Designing an antibody against homoserine dehydrogenase

How does one binding surface accommodate both oil and charge? On homoserine dehydrogenase from Nocardiaceae, this site sets nonpolar side chains on helices beside an aspartate and neighbouring arginines. Burying a nonpolar group is generally favourable, whereas taking water away from a charge has a cost. Every structure and binding outcome here is computed rather than measured.

Target sequence: MEQSFRSPSLHASRFVILVAQFVDRRISADHFSAQFRELERSDSGYLDREISGIVRKLSVDVGAYRGDVNLLGVDYIDAEQLWRASGEAFRDLLTLQSQLLGREAG

Starting antibody Fv: VH: QVQLVQSGAEVKKPGASVKVSCKGSGYDFLLTYIHWVRQAPGQRLEWIGEILTFAALVRYNQKFKGRVTLTVDISASTAYMELSSLRSEDTAVYYCARRILMERELDIWGQGTLVTVSS VL: DVVMTQSPLSLPVTPGEPASISCRSSQSLLDDNISSGPNWYLQKPGQSPQLLIYGASNRFSGVPDRFSGSGSGTDFTLKISRVEAEDVGVYYCMQMLQDSTTFGQGTKVEIK

Co-folded model of the target and the binder:
């Protein structure tokens, strides 16, 4: 039996759930960054450029995140900075998902 | 203005189910959580679970997992808690409470719903 | 689960006197990615709980300045500098770490 293709709504929900867990401080920045990268690798596509843009912007912050911020003179961010960036992304994702749900209801 | 209004008191027999509603008004229901907390007579507040209204993302206190179901009706701005296989020790006042996204406090509480489980 | 332990469980007071309530968590409420400190609630007789203090030390909007919170790690305190008659009720501390949300046993404050 062939697996069905992933839909963009389903994949966006996985990102929303992961980001929600982090911004609610349910998982550590180390755990979040690892799972975020795993979800990016398993991604087969997005329907909406705006969702992809939000994820890619956050991906930059995930890539800059380091658990040890004792590295002077480099462009790394700490867990609190990653958390703040993730909060912005979470709000943006919720706004876009609400707009998509409104279209489906119509 | 901002408020949570719960459904009325319920009397149930052991083994039955109860569904309590919690209607939010005066704020953006989709950008919040609804938490459920109960208080048996003379006992401490006990957390039951939470639901992120937009995504229907739930977390349950493990003590209640398997007996509690949290749902939401977005169009009605209403959250629901259903508790099944009721026992006498489930007699309590059940509260809903709001948490604003990314905050940790339960800032607005419903008035409470007394659920009495008796033979 | 994180256990929240309050003391005392009963606190008779005289109006005008200070009151102090302790809350101890079974694990630290501080972490790089975890909000510190408990929230404090007052449940007046026959009412729903109401928020007093969040994040260990921040007074919620409209809460009188006679209420203050302090502490870090595992040991936290709610203080009432001058108890008033309207302050009677049961005080709860609460934590909301990762996968758990738990309340202390409550401290009943009542007039002697």
């Amino acid at each position: 039996m062939e697996q069905s293709f992933r839909s963009p709504s389903l994949h966006a929900s996985r990102f929303v759930i992961l980001v929600a867990q982090f911004v609610d401080r349910r998982i550590s920045a180390d755990h979040f960054s690892a799972q975020f990268r795993e979800l990016e690798r398993s991604d087969s596509g997005y329907l909406d450029r705006e969702i992809s843009g939000i994820v890619r912007k956050l991906s930059v912050d995930v890539g800059a995140y380091r658990g040890d911020v004792n590295l002077l003179g480099v462009d790394y961010i700490d867990a609190e900075q990653l958390w703040r960036a993730s909060g912005e992304a979470f709000r943006d994702l919720l706004t876009l998902q609400s707009q998509l749900l409104g279209r489906e209801a119509g | 203005q901002v408020q949570l209004v719960q459904s009325g008191a319920e009397v149930k027999k052991p083994g039955a189910s109860v569904k309590v509603s919690c209607k939010g008004s005066g704020y953006d229901f989709l950008l919040t959580y609804i938490h459920w907390v109960r208080q048996a007579p003379g006992q401490r507040l006990e957390w039951i679970g939470e639901i992120l209204t937009f995504a229907a993302l739930v977390r349950y206190n493990q003590k209640f997992k398997g007996r509690v179901t949290l749902t939401v009706d977005i169009s009605a701005s209403t959250a629901y808690m259903e508790l099944s296989s009721l026992r006498s020790e489930d007699t309590a006042v059940y509260y809903c409470a709001r948490r604003i996204l990314m905050e940790r406090e339960l800032d607005i509480w419903g008035q409470g719903t007394l659920v009495t489980v008796s033979s | 689960d994180v256990v929240m332990t309050q003391s005392p469980l009963s606190l008779p007071v005289t109006p005008g006197e200070p009151a102090s309530i302790s809350c101890r968590s079974s694990q630290s409420l501080l972490d790089d990615n975890i909000s510190s400190g408990p929230n404090w609630y007052l449940q007046k007789p026959g009412q729903s709980p109401q928020l007093l203090i969040y994040g260990a030390s921040n007074r919620f909007s409209g809460v009188p300045d006679r209420f203050s919170g302090s502490g870090s790690g595992t040991d936290f305190t709610l203080k009432i500098s001058r108890v008033e008659a309207e302050d009677v009720g049961v005080y709860y501390c609460m934590q909301m770490l990762q996968d758990s949300t738990t309340f202390g046993q409550g401290t009943k404050v009542e007039i002697k």

Numbering runs sequentially along each chain, without an antibody numbering scheme, and binder residues are marked VH or VL. Each variant is made from the current lead, which at first is the starting design.

1. VH Ala55, in CDR-H2, has no consistent contact with the target. Were the binder to carry VH Ala55Met, how would it fare relative to the current lead? Prediction: Likely far worse. The complex can no longer be modelled reliably, so there are no contacts to explain the loss. Perhaps the position lacks room for a long side chain. Alanine stays.

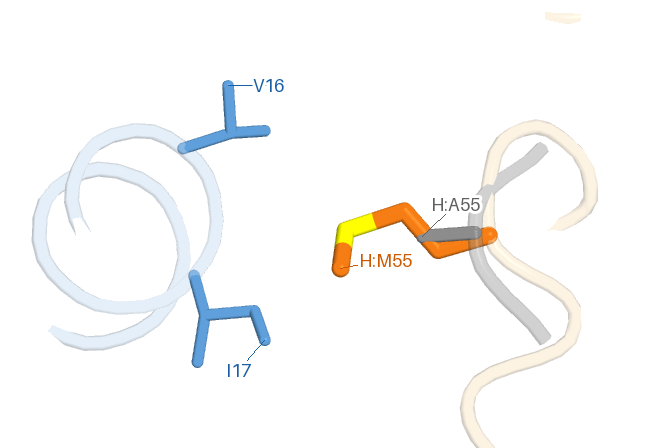
VH Ala55Met, with the old side chain in gray, the new one in orange, and target Val16 and Ile17 in blue. Throughout, dashed lines are the polar contacts of just the one model drawn; the discussion ignores those that don't recur across predictions.

2. VH Arg104, in CDR-H3, lies against target Asp24, forms a salt bridge with it and hydrogen-bonds to its backbone, while sitting near the like charge of target Arg26. What does VH Arg104Met do to the strength of the complex? Prediction: It weakens it greatly. No dependable binding arrangement emerges. Methionine presumably gives up the polar bonds without supplying enough in return, and the edit is dropped.

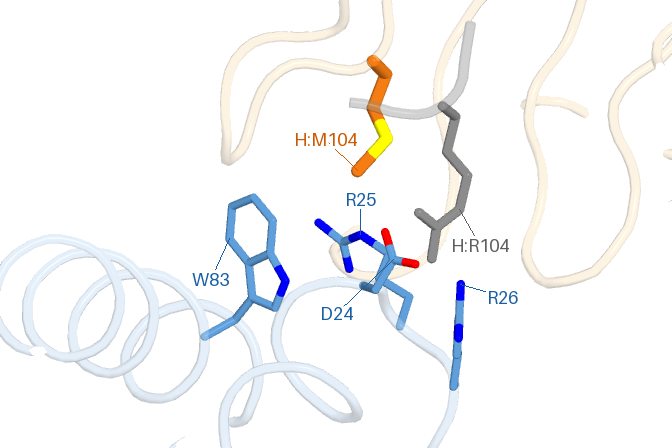
VH Arg104Met beside target Asp24, Arg25, Arg26 and Trp83.

3. VH Leu57, in CDR-H2, rests on target Ile17. How would VH Leu57Tyr change the binder's engagement with the target? Prediction: It leaves engagement about the same. Tyrosine keeps that contact and hydrogen-bonds to target Gln21, while VH Leu30 reaches target Gln97. A new hydrogen bond may earn little when it merely replaces one to water. Leucine stays.

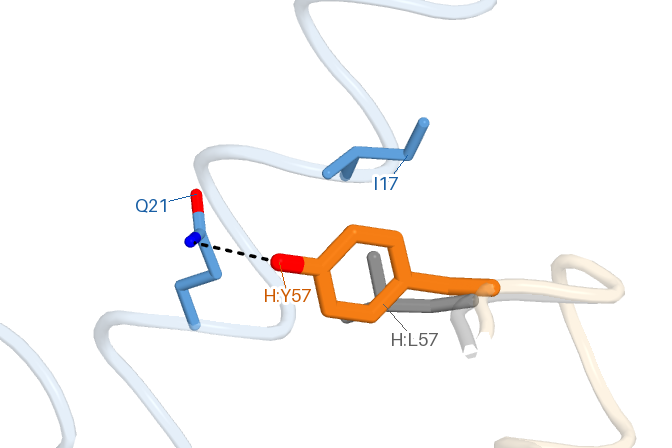
VH Leu57Tyr with target Ile17 and Gln21, the old binder superimposed on the new pose.

4. VH Tyr33, in CDR-H1, touches target Asp24 and hydrogen-bonds to it. Would one anticipate that the VH Tyr33Phe variant binds less well than the current lead? Prediction: No, comparable binding is anticipated. The binder shifts, the ring meets target Asp24 and Arg26, and VH Leu57 leaves target Ile17. The hydroxyl appears dispensable, possibly because the new packing compensates. The current lead keeps its tyrosine.

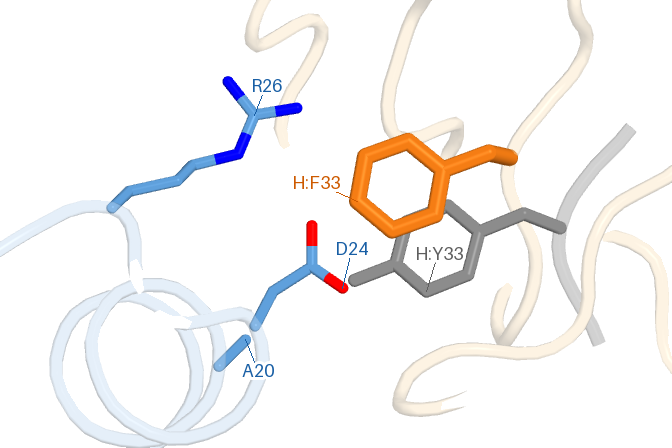
VH Tyr33Phe near target Ala20, Asp24 and Arg26.

5. VH Arg104 still pairs with target Asp24, and VL Ile34, in CDR-L1, leans on target Arg25. Is a variant with VH Arg104Phe and VL Ile34Phe expected to keep, gain or lose binding? Prediction: Likely to gain binding. In a shifted pose, VH Phe104 lies against target Arg25 and Trp83, while VL Phe34 finds no regular partner. Aromatic packing and less repulsion from target Arg26 may outweigh the lost salt bridge, though neither edit can be credited alone. Both enter the current lead.

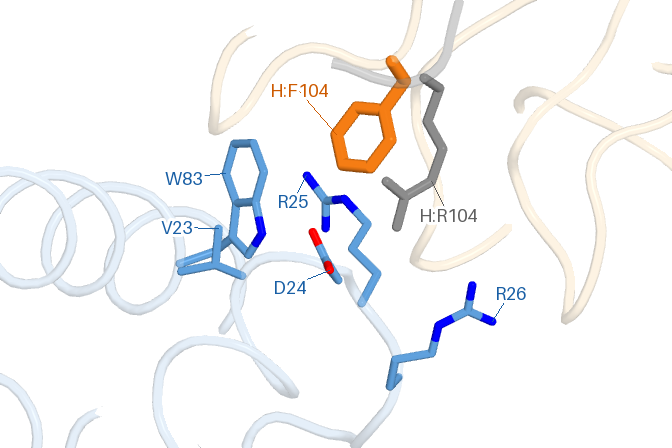
VH Arg104Phe among target Val23, Asp24, Arg25, Arg26 and Trp83.

6. VH Ala56, in CDR-H2, makes no lasting contact with the target. How does VH Ala56Ile change affinity? Prediction: Probably raises it. Isoleucine only grazes target Ser4, Phe5, Val16 and Leu94, but the binder resettles, bringing VH Leu31 onto target Arg91 and VH Leu57 onto target Ala20. The benefit may come from seating the loops better as much as from direct contact. The edit is carried forward.

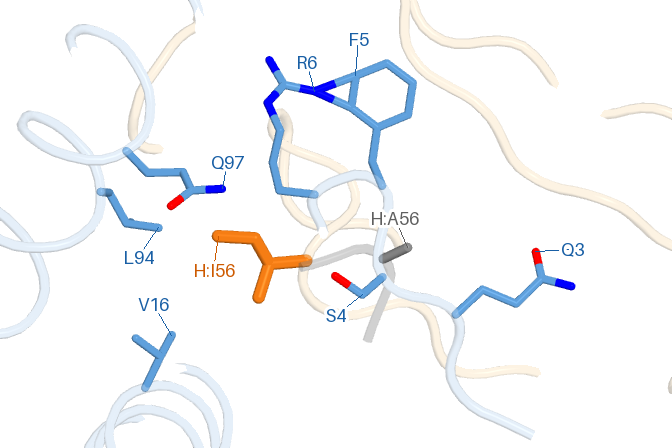
VH Ala56Ile with target residues including Ser4, Phe5, Val16 and Leu94.

7. VH Arg59, in CDR-H2, sits close to another positive charge, target Arg26. Were the binder to carry VH Arg59Trp, how would it fare? Prediction: Likely worse than the current lead. Tryptophan settles against target Arg26, and VH Leu101 gains contact with target Arg91, so the contacts do not explain the decline. Removing an apparent repulsion need not help, and arginine stays.

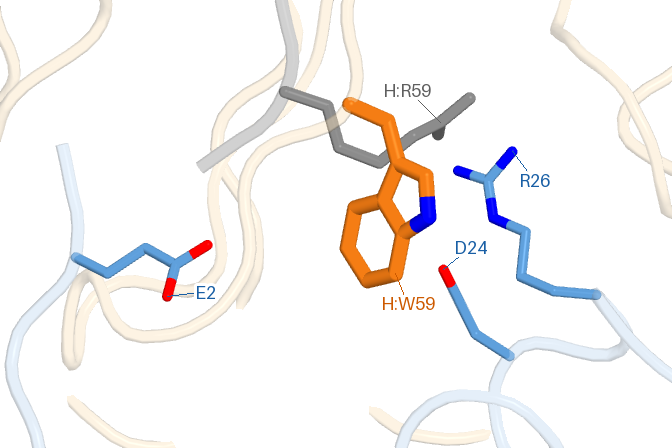
VH Arg59Trp alongside target Glu2, Asp24 and Arg26.

8. In the current lead, VH Val58 of CDR-H2 has no settled target contact, while VL Phe34 now rests on target Arg25. What do VH Val58Thr and VL Phe34Pro together do to the strength of the complex? Prediction: They weaken it. Threonine also stays clear of the target, and proline only brushes target Arg25. VH Leu52 loses target Phe90, although VH Leu101 gains target Arg91. Reduced packing or an altered loop shape could be responsible, and neither edit is kept.

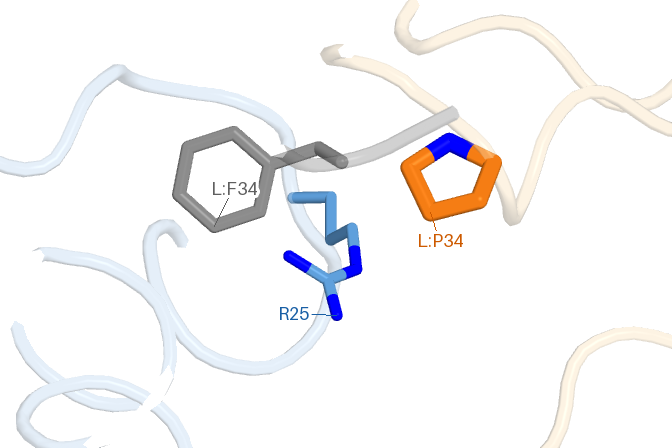
VL Phe34Pro beside target Arg25, with the old binder overlaid on the new pose.

9. VH Phe54, in CDR-H2, covers target Leu94 and Ser98, and VH Val58 still lacks a steady partner. How would VH Phe54Ile with VH Val58Ile change engagement? Prediction: They leave it essentially unchanged. VH Ile54 meets target Leu94 and Gln97, VH Ile58 skims target Met1, Glu2 and Gln3, and VH Leu31 loses target Arg91. The ring seems replaceable, although the edits could be offsetting each other. The current lead stands.

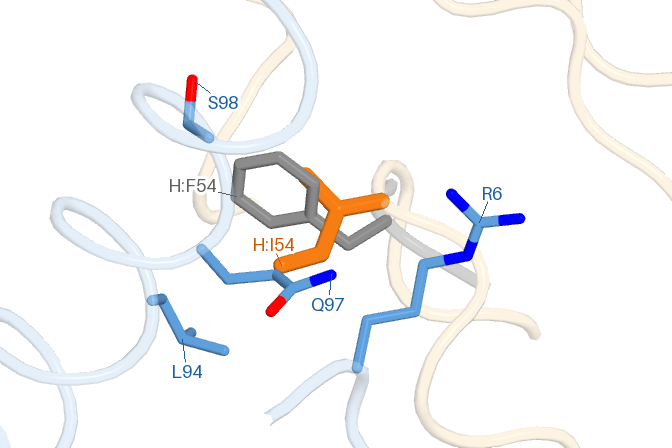
VH Phe54Ile near target Arg6, Leu94, Gln97 and Ser98.

10. VH Phe54 therefore remains on target Leu94 and Ser98. Would one anticipate weaker binding from VH Phe54Val? Prediction: No, one would anticipate better binding. Valine fits against target Leu94, Gln97 and Ser98. VH Val58 reaches target Glu2 and VH Leu101 moves from target Phe90 to Leu94, while VH Leu31 and VH Leu57 release target Arg91 and Ala20, respectively. A compact, branched side chain plausibly suits this helix surface better than a bulky one. This variant becomes the current lead.

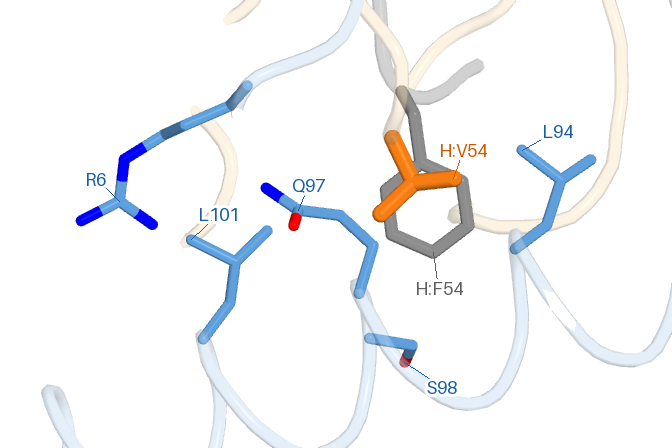
VH Phe54Val with target Arg6, Leu94, Gln97, Ser98 and Leu101.

11. In CDR-H3, VH Met102 contacts target Val23, Trp83 and Gly87, and VH Phe104 contacts target Asp24, Arg25 and Trp83. Should we expect VH Met102Val with VH Phe104Tyr to keep, gain or lose binding? Prediction: Likely to lose a great deal. The binder cannot be placed with confidence. Valine may be too short to fill methionine's space, or the added hydroxyl may be hard to bury; the pair cannot tell us which. Both are set aside.

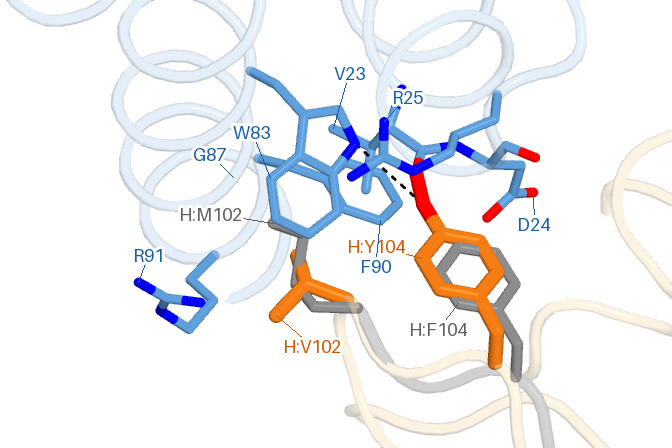
VH Met102Val and VH Phe104Tyr with target residues including Val23, Asp24, Arg25, Trp83 and Gly87.

12. VH Val54 sits against target Leu94, Gln97 and Ser98. How does VH Val54Pro change affinity? Prediction: Probably lowers it. Proline retains only target Leu94, and the binder shifts. VH Ala55 loses target Phe5, VH Val58 loses target Glu2, and VH Leu101 returns from target Leu94 to Phe90. Small size alone seems insufficient, as proline's constrained backbone may disturb its neighbours. Valine stays.

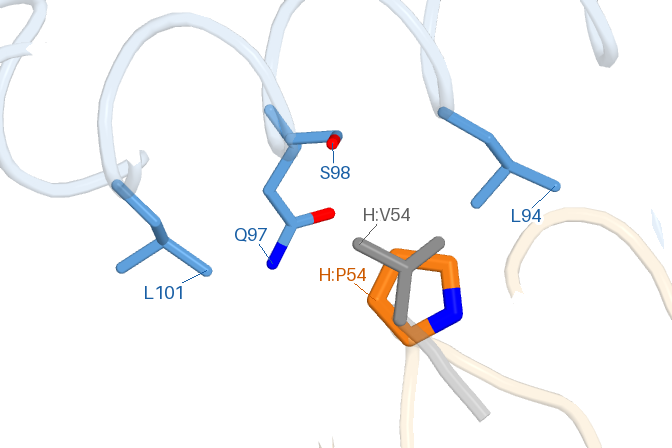
VH Val54Pro beside target Leu94, Gln97, Ser98 and Leu101.

13. VH Val58 touches target Glu2, and VH Phe104 lies against target Asp24, Arg25 and Trp83. Were the binder to carry VH Val58Pro and VH Phe104Leu, how would it compare with the current lead? Prediction: Likely far worse. Proline holds no stable contact, and leucine keeps only target Arg25. As the pose moves, VH Ala55 leaves target Phe5 and VH Leu101 gains target Phe90. Lost packing at either edited position could contribute, and neither edit is retained.

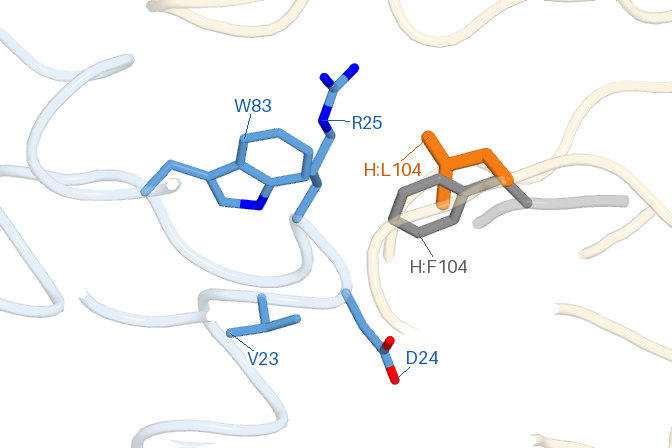
VH Phe104Leu near target Val23, Asp24, Arg25 and Trp83.

14. VH Ile56 now lightly brushes target Gln3 and Ser4, while VH Phe104 remains on target Asp24, Arg25 and Trp83. What do VH Ile56Glu and VH Phe104Asp do to the strength of the complex? Prediction: They weaken it. Glutamate just reaches target Ser4 and Arg6, aspartate has no persistent partner, and VH Val58 loses target Glu2. Neither acid forms a salt bridge despite the site's arginines, so packing is probably surrendered for little return. The current lead is unchanged.

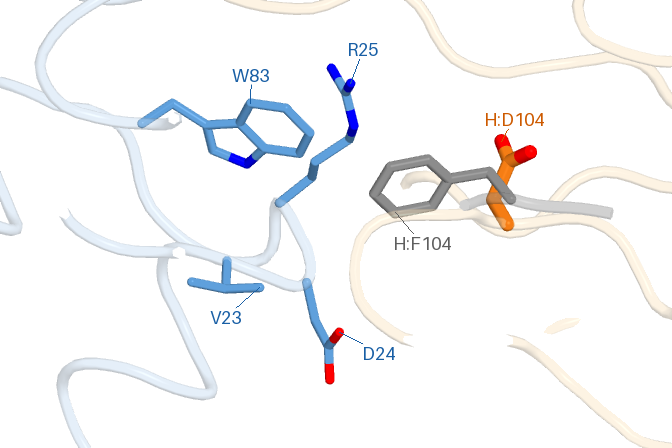
VH Phe104Asp with target Val23, Asp24, Arg25 and Trp83.

15. VH Leu57 now lies along target Gln3 and Ser4. How would VH Leu57His change engagement with the target? Prediction: It weakens engagement. Histidine makes only glancing contact with target Asp24. VH Ala55 and VH Val58 lose target Phe5 and Glu2, respectively, while VH Leu101 gains target Phe90. Since tyrosine is tolerated in the starting design, the trouble may be histidine's smaller nonpolar surface more than its being a ring. Leucine stays.

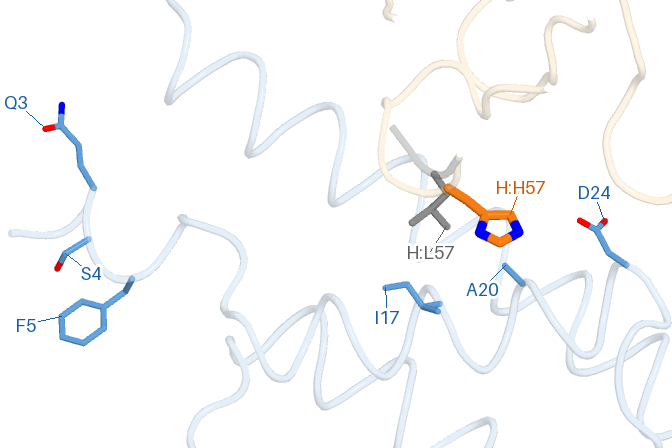
VH Leu57His among target Gln3, Ser4, Phe5, Ile17, Ala20 and Asp24.

The best design overall is variant 10, which carries VH Phe54Val, VH Ala56Ile, VH Arg104Phe and VL Ile34Phe. It is predicted to bind far better than the starting design, and its interface is modelled with confidence.

Final sequence: VH: QVQLVQSGAEVKKPGASVKVSCKGSGYDFLLTYIHWVRQAPGQRLEWIGEILTVAILVRYNQKFKGRVTLTVDISASTAYMELSSLRSEDTAVYYCARRILMEFELDIWGQGTLVTVSS VL: DVVMTQSPLSLPVTPGEPASISCRSSQSLLDDNFSSGPNWYLQKPGQSPQLLIYGASNRFSGVPDRFSGSGSGTDFTLKISRVEAEDVGVYYCMQMLQDSTTFGQGTKVEIK

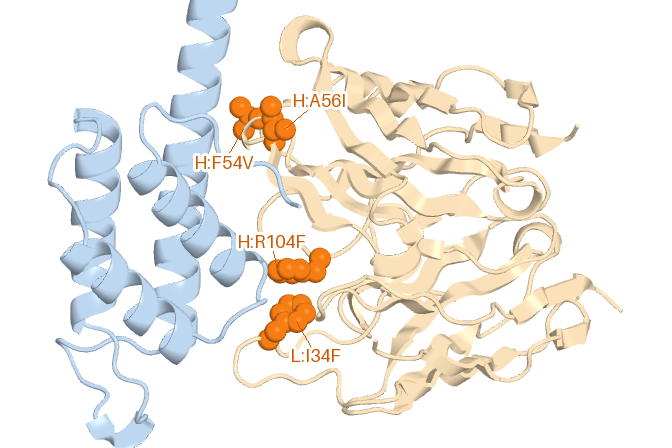
The whole final complex, with the target in pale blue, the binder in pale orange and side chains that differ from the start as orange spheres.

What, then, does this target want? The predictions favour well-fitted nonpolar side chains along its helices. VH Leu31, Leu52, Val54 and Leu101 gather around target Leu94. The clearest single-edit evidence supports compact valine at VH 54 and isoleucine over alanine at VH 56. Near target Trp83, the favoured design offers methionine at VH 102 and phenylalanine at VH 104, with VL Phe34 on target Arg25, although those preferences rest on paired edits.

The modelled charges have partners too: VH Arg99 pairs with target Asp24, and VL Asp99 with target Arg26. Neither is tested by an edit, while the hydrogen bond from VH Tyr33 appears optional.

The predictions argue against methionine at VH 55 or VH 104, proline at VH 54, histidine at VH 57 and tryptophan at VH 59. Less certainly, because the edits come in pairs, they disfavour acids at VH 56 and VH 104, other replacements for VH Phe104 or VH Met102, and proline at VH 58 or VL 34. Above all, they favour side chains that let the whole loop sit well, since an extra contact alone does not ensure a better predicted complex.